Mutations in a minibinder against Deinococcus ruber phosphoglycerate mutase

A tryptophan near the C-terminus was the most distinctive residue of the site on this target, phosphoglycerate mutase from Deinococcus ruber. It lay at the end of a strand, in a surface that also included helices, acidic loops and the N-terminal segment. The binder was a 63-residue minibinder.

Target sequence: MAALLANIHISRIISSTEVKAIETGEIIANKLSLLLIQRDGLQEHERTNLGVLSPSDFQLGMGLMFSRPSQHVFGDESADDARVRFETSLNSLMESSQEDELVVSHGTVMSLLIAHKNKLDARQLWETISMPDHFVLQWPSFKIISHMSPTSLG

Starting binder: MTLEELLEALRSLPREEQERLAELLRDTMIFVRPPEPGAFVLIPRAYFDEDGEFVISPSARRR

The predicted pose of the binder on its target:
């Protein structure tokens, strides 16, 4: 677990512009006495035009999005648009940064990016990405090196 | 500090903030890029285990 034991030097917490990400980032930033900086482009797949959906309508819409990733079939952008937007913003941040970064972002955009980089089924990853306690990924390729899951409850 | 030390600081949050963070991480994720080339850590969840202990990325140490 070299990544968990590596020294990190962060001077700020970066969040997406979404309220839940800002709140997550504020908890961390306040604990560490750091500033929170919001960054555009890190937000979740844009779905605000849809209002409140039943669980079944949501699952159908997500299925369409994953099966037709280049098309605007669900929400305010296609899966490909969300993935490219997220990757572009993240890469720009990391290329401009002289320090380590702690970033608060979201499950759909992260799943789309990781699945793309690892040639995995994006819907399957999206459904399971929260099950491990953490992933260790290669930078900047996003190749999965390992993941830790709660496997023993004896 | 190390990433593990940062995570230990989060484990020391007051219970109300632990509860809020566990809920927030159902819709958000933490991504940390350490200075070493070749690795970063995605932390997609936090939760309370069977004993009621706050878990955010497993600690290497046992008590």
């Amino acid at each position: 677990m070299a990544a968990l034991l590596a020294n990190i030097h962060i001077s700020r917490i970066i969040s997406s512009t979404e309220v839940k990400a800002i709140e997550t980032g504020e908890i961390i930033a306040n604990k560490l006495s750091l500033l929170l900086i919001q960054r555009d482009g890190l937000q979740e797949h844009e779905r605000t035009n849809l209002g409140v959906l039943s669980p079944s309508d949501f699952q159908l819409g997500m299925g369409l999005m994953f099966s037709r990733p280049s098309q605007h079939v669900f929400g305010d952008e296609s899966a490909d648009d969300a993935r490219v937007r997220f990757e572009t913003s993240l890469n720009s941040l990391m290329e401009s940064s002289q320090e380590d970064e702690l970033v608060v972002s979201h499950g759909t955009v992260m799943s789309l990016l990781i699945a793309h980089k690892n040639k995995l089924d994006a819907r399957q990853l999206w459904e399971t990405i929260s099950m491990p306690d953490h992933f260790v990924l290669q930078w900047p390729s996003f190749k999965i090196i390992s993941h830790m899951s709660p496997t023993s409850l004896g | 500090m190390t990433l593990e030390e940062l995570l230990e600081a989060l484990r020391s949050l007051p219970r109300e903030e632990q509860e809020r963070l566990a809920e927030l991480l159902r819709d958000t994720m933490i991504f940390v890029r350490p200075p070493e080339p070749g690795a970063f850590v995605l932390i997609p969840r936090a939760y309370f285990d069977e004993d009621g202990e706050f878990v955010i990325s497993p600690s290497a140490r046992r008590r």

All structures and binding changes described here were predicted by computation, and none was observed experimentally. A script chose the mutations, all in the binder. Each variant was built from, and compared with, the incumbent, meaning the best design up to that point.

1. Leu3Ile with Thr28Asn gave a probable impairment of predicted binding. Binder Thr28, in a loop, had rested against target Lys20, Ala21 and Val104 and hydrogen-bonded to Thr24, whereas asparagine only grazed target Val104, Ser105 and His106. Ile3, in the first helix, preserved the leucine's contacts. The loss of threonine, which offers both a methyl group and a hydroxyl, was therefore the likelier cause. The starting design remained the incumbent.

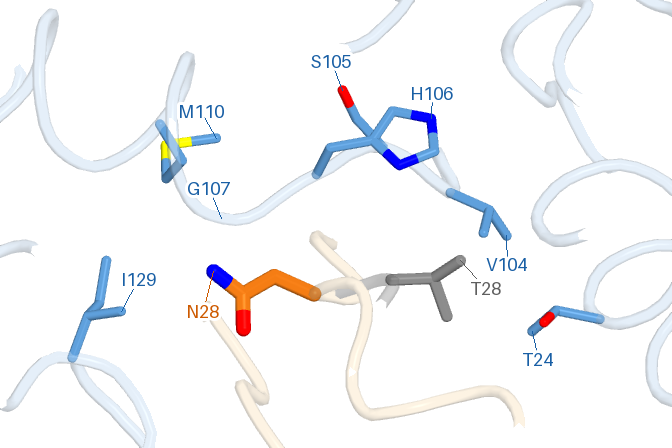
Thr28Asn is shown near target Thr24, Val104 and His106, with the old side chain gray, the new one orange and target residues blue. Dashes in these pictures mark polar contacts in a single prediction; the text follows the consensus of the predictions, so the two can differ.

2. The Leu3Ile and Arg45Asn substitutions greatly reduced predicted affinity. Binder loop residue Arg45 had formed a salt bridge with target Asp133 and hydrogen bonds to the backbone of Ser130 and Met131. Asparagine, shorter and uncharged, made none of these. The binder changed position, and Ile3 now met only target Ala2. Neither mutation was kept.

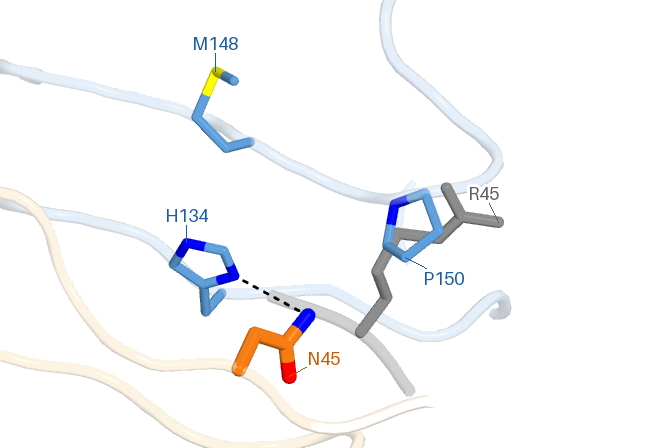
Arg45Asn is shown near target His134 and Met148, with the old binder superimposed on the new pose.

3. Modelled binding strength for the Leu10Ile, Val41Ile and Ser57Leu variant seemed far lower than for the incumbent. No reliable complex emerged, so the new contacts were unknown. In the binder, helical Leu10 had touched target Ile28, while loop residues Val41 and Ser57 had met target His134, the serine through a hydrogen bond that a leucine side chain cannot make. The responsible mutation could not be identified, and all were discarded.

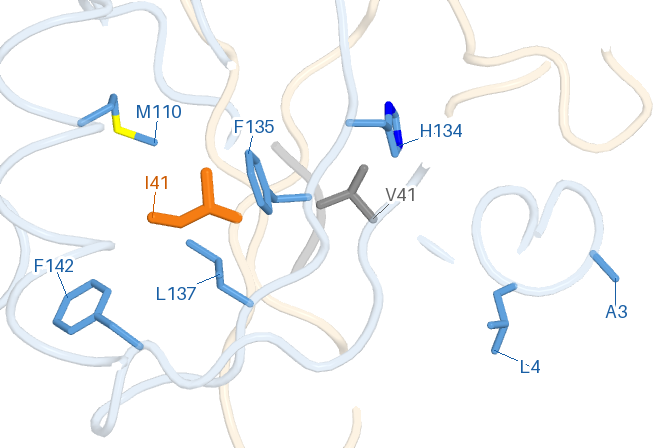
Val41Ile is shown among target Ala3, Leu4, His134 and Phe135.

4. Phe40Leu with Leu42Arg amounted to a predicted downgrade to binding. Phe40, in the binder's second strand, had paired with the backbone of target Leu137 and lain against Gln138, Trp139 and Phe142. Leucine lost that pairing and met target Leu4, Val136 and Ile145 instead. Binder Arg42 gave up the leucine's contacts with target Met110 and Ile129 and its backbone bond to Phe135, plausibly because a charge suited this nonpolar patch poorly. The incumbent was retained.

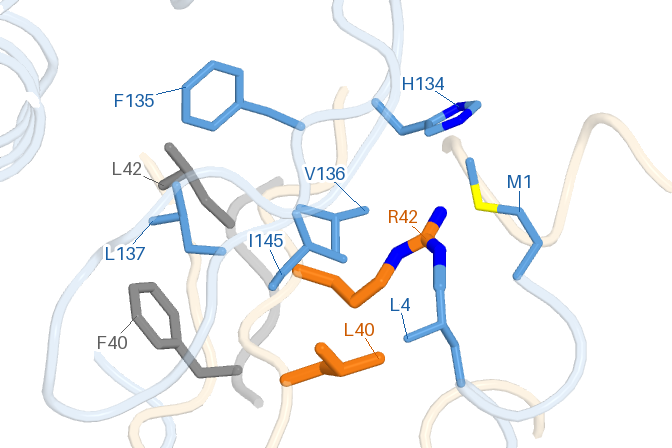
Phe40Leu and Leu42Arg are shown with target Phe135, Val136, Leu137 and Ile145.

5. Met29Gln, Leu42Val and Ser57Asp, computed against the incumbent, were strongly negative for binding. Binder loop residues 29 and 42 kept their backbone bonds to target Ser105 and Phe135, respectively, but both lost contact with target Met110 and Ile129. Polar glutamine and short valine apparently left this hydrophobic surface poorly covered. Binder Asp57 also lacked the serine's hydrogen bond to target His134. The variant was set aside.

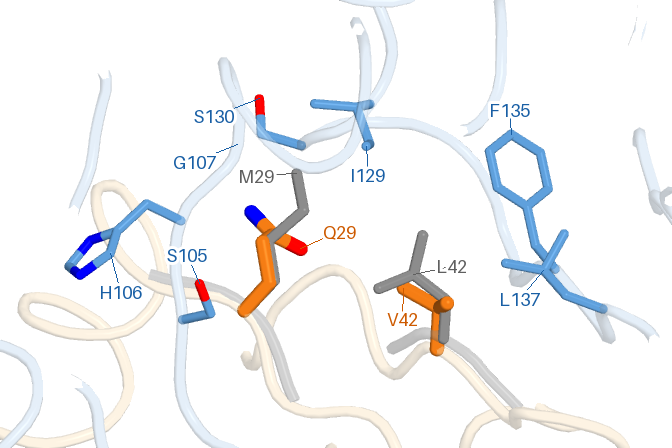
Met29Gln and Leu42Val are shown with target Ser105, His106, Ile129 and Phe135.

6. For the binder carrying Met29Gln, Arg45Val and Ser57Asn, predicted association was heavily disfavored relative to the incumbent. Its placement was too uncertain to assign contacts. The mutations removed the methionine that covered target Met110 and Ile129, the arginine that paired with Asp133 and the serine that bonded to His134. These losses may have compounded one another, and none of the mutations was carried forward.

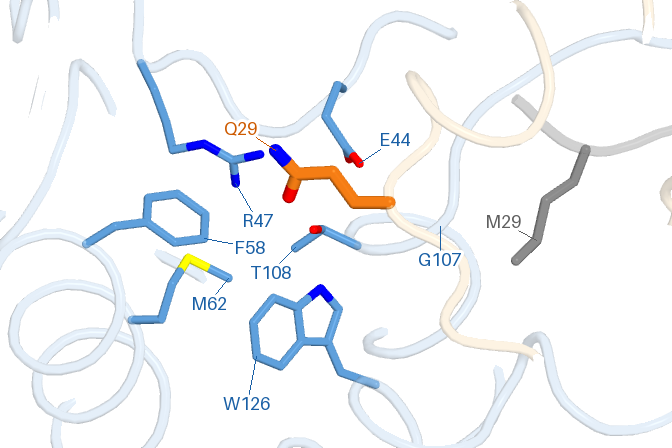
Met29Gln is shown near target Phe58, Met62, Gly107 and Trp126, with the variant superimposed on the earlier design's pose.

7. Leu3Met, Leu24His and Pro44Gln together gave a probable impairment of modelled binding. Leu24, in the binder's second helix, had spanned target Lys20, Glu23 and Thr24. Histidine hydrogen-bonded to Glu23 but left the other two, and binder Thr28 lost its bond to target Thr24. Binder Met3 no longer reached target Ile8, while loop residue Gln44 gained bonds to the backbone of target Ile129 and Met131. The new polar bonds seemingly did not make up for the lost contacts, and the incumbent stood.

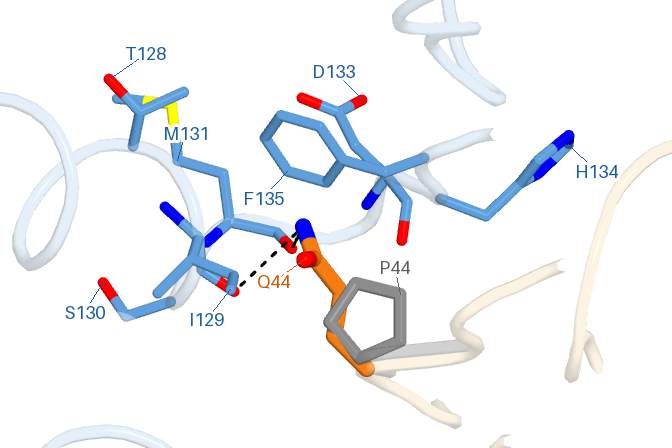
Pro44Gln is shown with target Ile129, Met131, Asp133 and Phe135.

8. The Thr28Asp and Met29Ile substitutions sharply reduced computed affinity. Binder Asp28 hydrogen-bonded to target His106 but abandoned the threonine's contacts with Lys20, Ala21, Thr24 and Val104. Binder Ile29 retained the backbone bond to target Ser105 and still met His106 and Met110, but no longer Gly107 or Ile129. As with asparagine earlier, a more polar residue at position 28 appeared unable to take threonine's place. Both mutations were dropped.

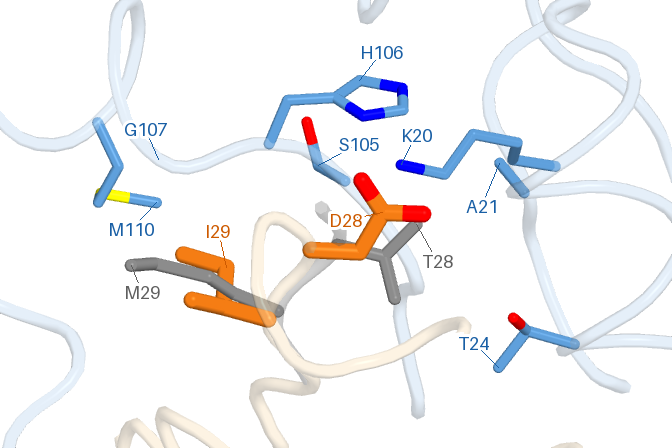
Thr28Asp and Met29Ile are shown with target Thr24, Ser105, His106 and Met110.

9. Predicted binding strength for the Arg20Ile and Phe40Met variant seemed much lower than for the incumbent. Isoleucine in the binder's second helix kept contact with target Ile27 but could not replace the arginine's salt bridge to Glu23. Binder Met40 lost the pairing with target Leu137 and the contacts with Trp139 and Phe142, and the binder settled differently. Together with the leucine variant, this suggested that position 40 benefited from an aromatic ring. The incumbent was unchanged.

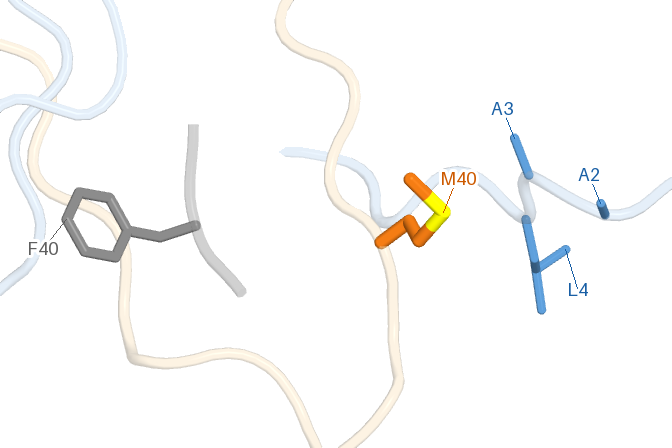
Phe40Met is shown near target Ala2, Ala3 and Leu4, with the old binder superimposed on the new pose.

10. Leu24Val with Arg45Phe represented a large downgrade to expected binding. No dependable binding mode was found. Valine shortened the side chain that had lain across target Lys20, Glu23 and Thr24, and it is less favorable in helices than leucine. Phenylalanine could supply neither the arginine's charge for target Asp133 nor its side-chain hydrogen bonds. Either could have contributed, and neither was kept.

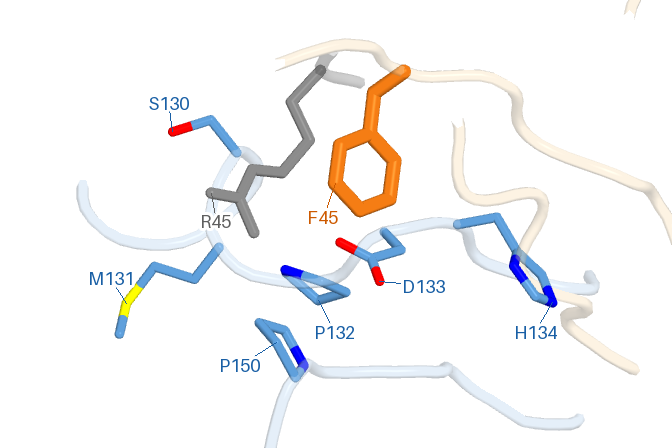
Arg45Phe is shown near target Ser130, Met131 and Asp133, with the variant superimposed on the earlier design's pose.

11. Leu7Tyr, Arg33Glu and Ile43Glu, computed against the incumbent, were markedly negative for binding. The complex could not be modelled with confidence. Arg33, in the binder's first strand, had lain against target Met94 and Trp139 and paired with the backbone of Glu101. Binder Leu7 had only brushed target Leu4, and Ile43 had brushed Asp133 and His134. Both glutamates were thus introduced near target acids, making repulsion a possible explanation. The variant was discarded.

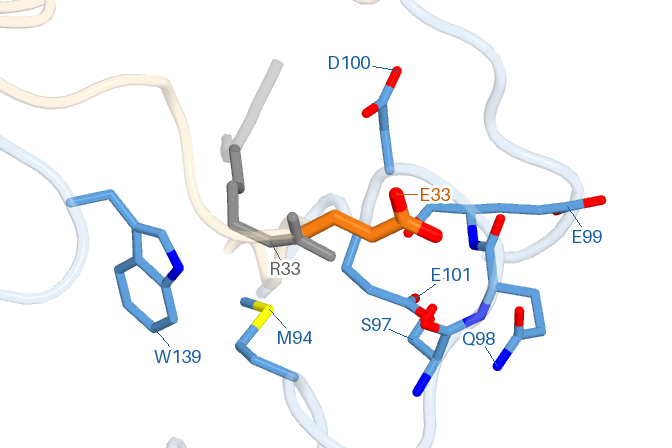
Arg33Glu is shown near target Met94, Asp100, Glu101 and Trp139, with the variant superimposed on the earlier design's pose.

12. For the binder carrying Leu24Met, Leu25Gly and Pro35Glu, modelled association was disfavored relative to the incumbent. Binder Met24 kept target Thr24 but lost Lys20 and Glu23. Gly25 removed a marginal contact with target Thr24 and may have loosened the binder's second helix. Binder loop residue Pro35 had touched target Asp100, whereas glutamate found no lasting partner, perhaps being repelled by that acidic loop. The starting design was still the incumbent.

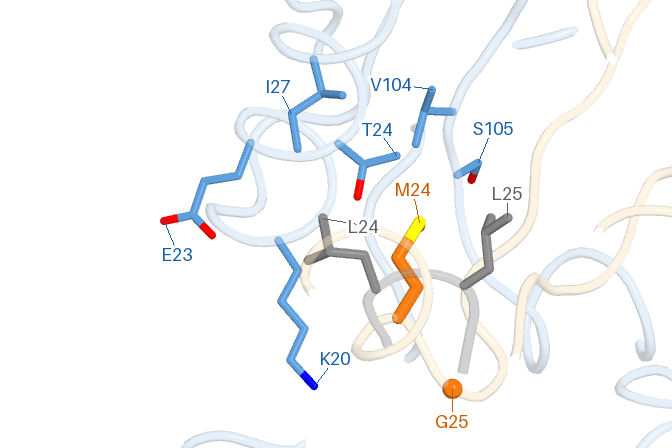
Leu24Met and Leu25Gly are shown with target Lys20, Glu23, Thr24 and Ile27.

13. Phe31Ile with Pro35Lys gave a probable improvement in predicted binding. Ile31, in the binder's first strand, retained the backbone bond to target Val103 and contact with Met110, but gave up the phenylalanine's reach to Leu90, Met94 and Trp139. Binder Lys35 lay along target Gln98 and Glu99 and bonded to Asp100 through a backbone group, while binder Arg33 gained a hydrogen bond to target Ser97. A positive charge plausibly suited this acidic loop, although no salt bridge appeared and neither mutation was tested alone. This variant became the incumbent.

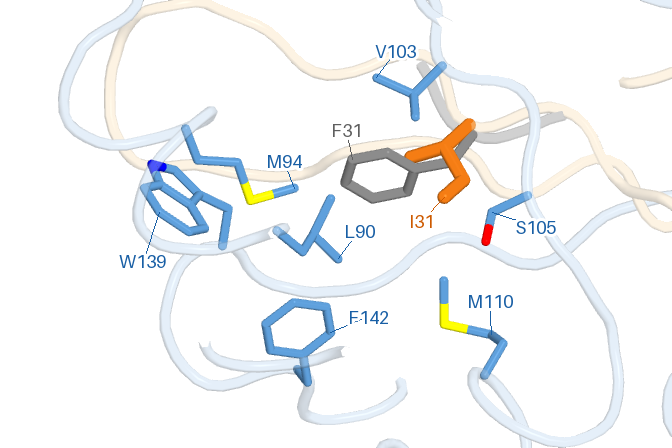
Phe31Ile is shown among target Leu90, Met94, Val103, Met110 and Trp139.

14. The Thr2Leu, Arg33Tyr and Val41Trp substitutions enhanced predicted affinity. Binder Tyr33 lost the arginine's bond to target Ser97 but kept the pairing with Glu101 and lay against Leu90, Met94, Val103, Trp139 and Phe142. It thereby covered much of the hydrophobic surface that binder Phe31 had once occupied. Binder Trp41 spread over target Ala2, Ala3, Ala6 and Val136, where valine had touched only Leu5, and binder Leu2 exchanged target Ala6 for Leu5 and Asn7. Greater nonpolar burial probably helped, though the individual shares were unresolved. All three mutations joined Ile31 and Lys35 in the new incumbent.

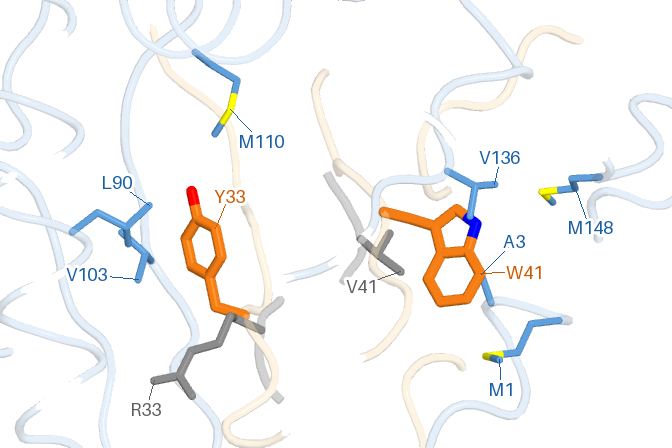
Arg33Tyr and Val41Trp are shown with target Ala3, Leu90, Val103 and Val136.

15. Computed binding strength for the Leu21Ala, Leu24Ile and Pro44Gly variant seemed far lower than for the incumbent. No trustworthy arrangement was obtained. Binder Leu21 had only skimmed target Thr24 and Ile27, Leu24 had covered target Lys20, Glu23 and Thr24, and Pro44 had met target Ser130. Altered helix packing and a more flexible loop were possible causes, but no contacts were available to test them. The incumbent was retained.

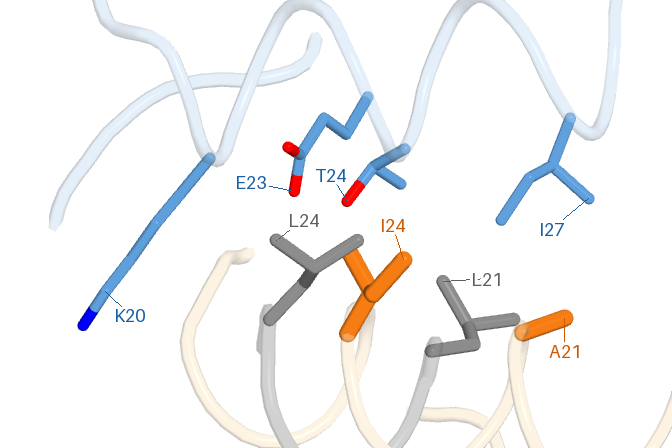
Leu21Ala and Leu24Ile are shown with target Lys20, Glu23, Thr24 and Ile27.

16. Trp41Tyr, Ser59Phe and Ala60Arg amounted to a predicted downgrade to binding. The smaller ring at binder position 41 held target Val136 but lost Ala2, Ala3 and Ala6. In the binder's tail, Phe59 lacked the serine's hydrogen bonds to the backbone of target Asp133 and Phe135, and Arg60 made no persistent contact where alanine had made only faint ones. The losses at positions 41 and 59 could each have mattered. None of the mutations was adopted.

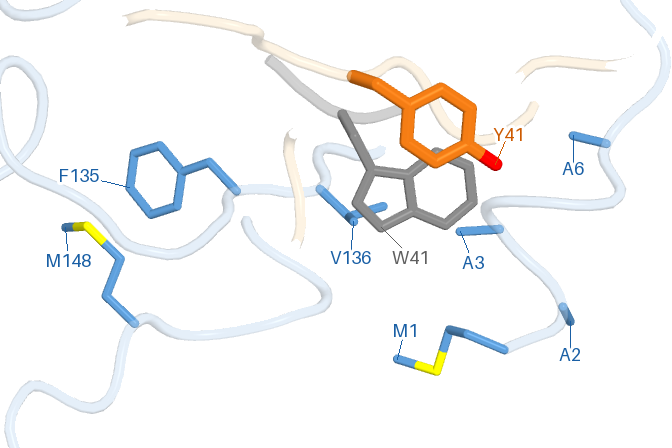
Trp41Tyr is shown with target Ala2, Ala3, Ala6 and Val136.

17. Glu4Trp and Tyr33Asp, computed against the incumbent, were strongly negative for binding. Binder Asp33 still paired with target Glu101 but, of the tyrosine's hydrophobic partners, kept only Met94. A short, charged side chain presumably fitted that pocket poorly. Trp4, in the binder's first helix, lost the backbone bond to target Leu4, and the binder shifted, with its N-terminus pairing to target Ile10 instead of Ile8. The variant was not kept.

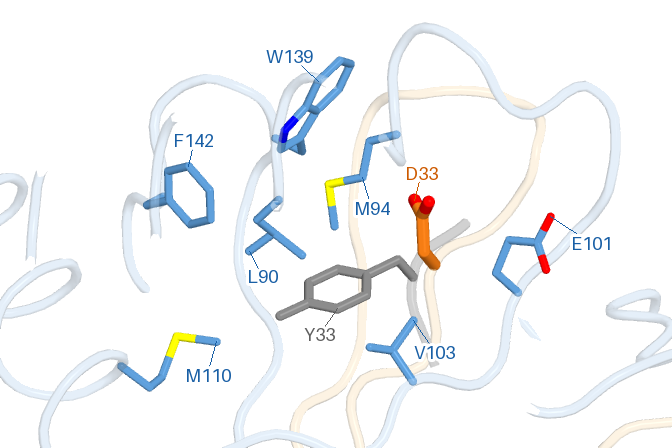
Tyr33Asp is shown among target Leu90, Met94, Glu101, Trp139 and Phe142.

The best design overall was variant 14, which carried Thr2Leu, Phe31Ile, Arg33Tyr, Pro35Lys and Val41Trp. It was predicted to bind better than the starting design, with a confidently modelled interface.

Final binder: MLLEELLEALRSLPREEQERLAELLRDTMIIVYPKEPGAFWLIPRAYFDEDGEFVISPSARRR

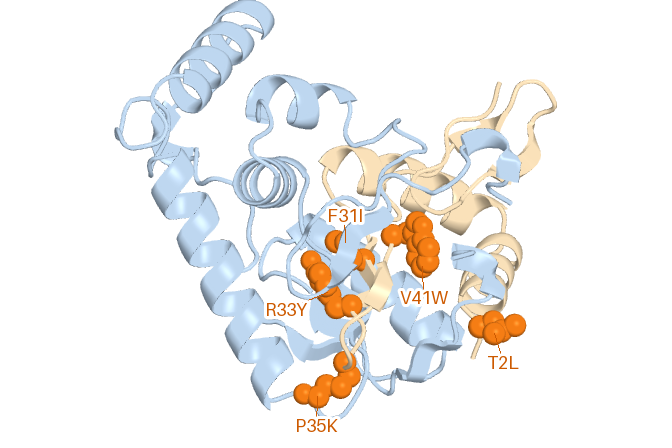
The final complex is shown with the target pale blue, the binder pale orange and the side chains that differ from the start as orange spheres.

The predictions favored a binder that paired its backbone with the target, through positions 29, 31 and 33 to target Ser105, Val103 and Glu101, and through position 40 to target Leu137. On that framework they favored large nonpolar side chains: tyrosine at 33 and phenylalanine at 40 around target Trp139 and Phe142, tryptophan at 41 over the target's N-terminal alanines, and methionine at 29 and leucine at 42 against target Met110 and Ile129. Isoleucine sufficed at 31.

Along the target helix bearing Lys20, Glu23 and Thr24, the predictions favored keeping binder Arg20, Leu24 and Thr28. They also favored lysine at 35 beside the target's acidic loop and serine at 59 for backbone hydrogen bonding. Every variant that replaced binder Arg45 fared much worse, although its salt bridge was absent from the final model.

The predictions disfavored acids at binder positions 28, 33 and 35, polar or smaller residues at 29 and 42, and loss of the ring at 40. Because every variant combined mutations, these preferences remained inferences about individual positions.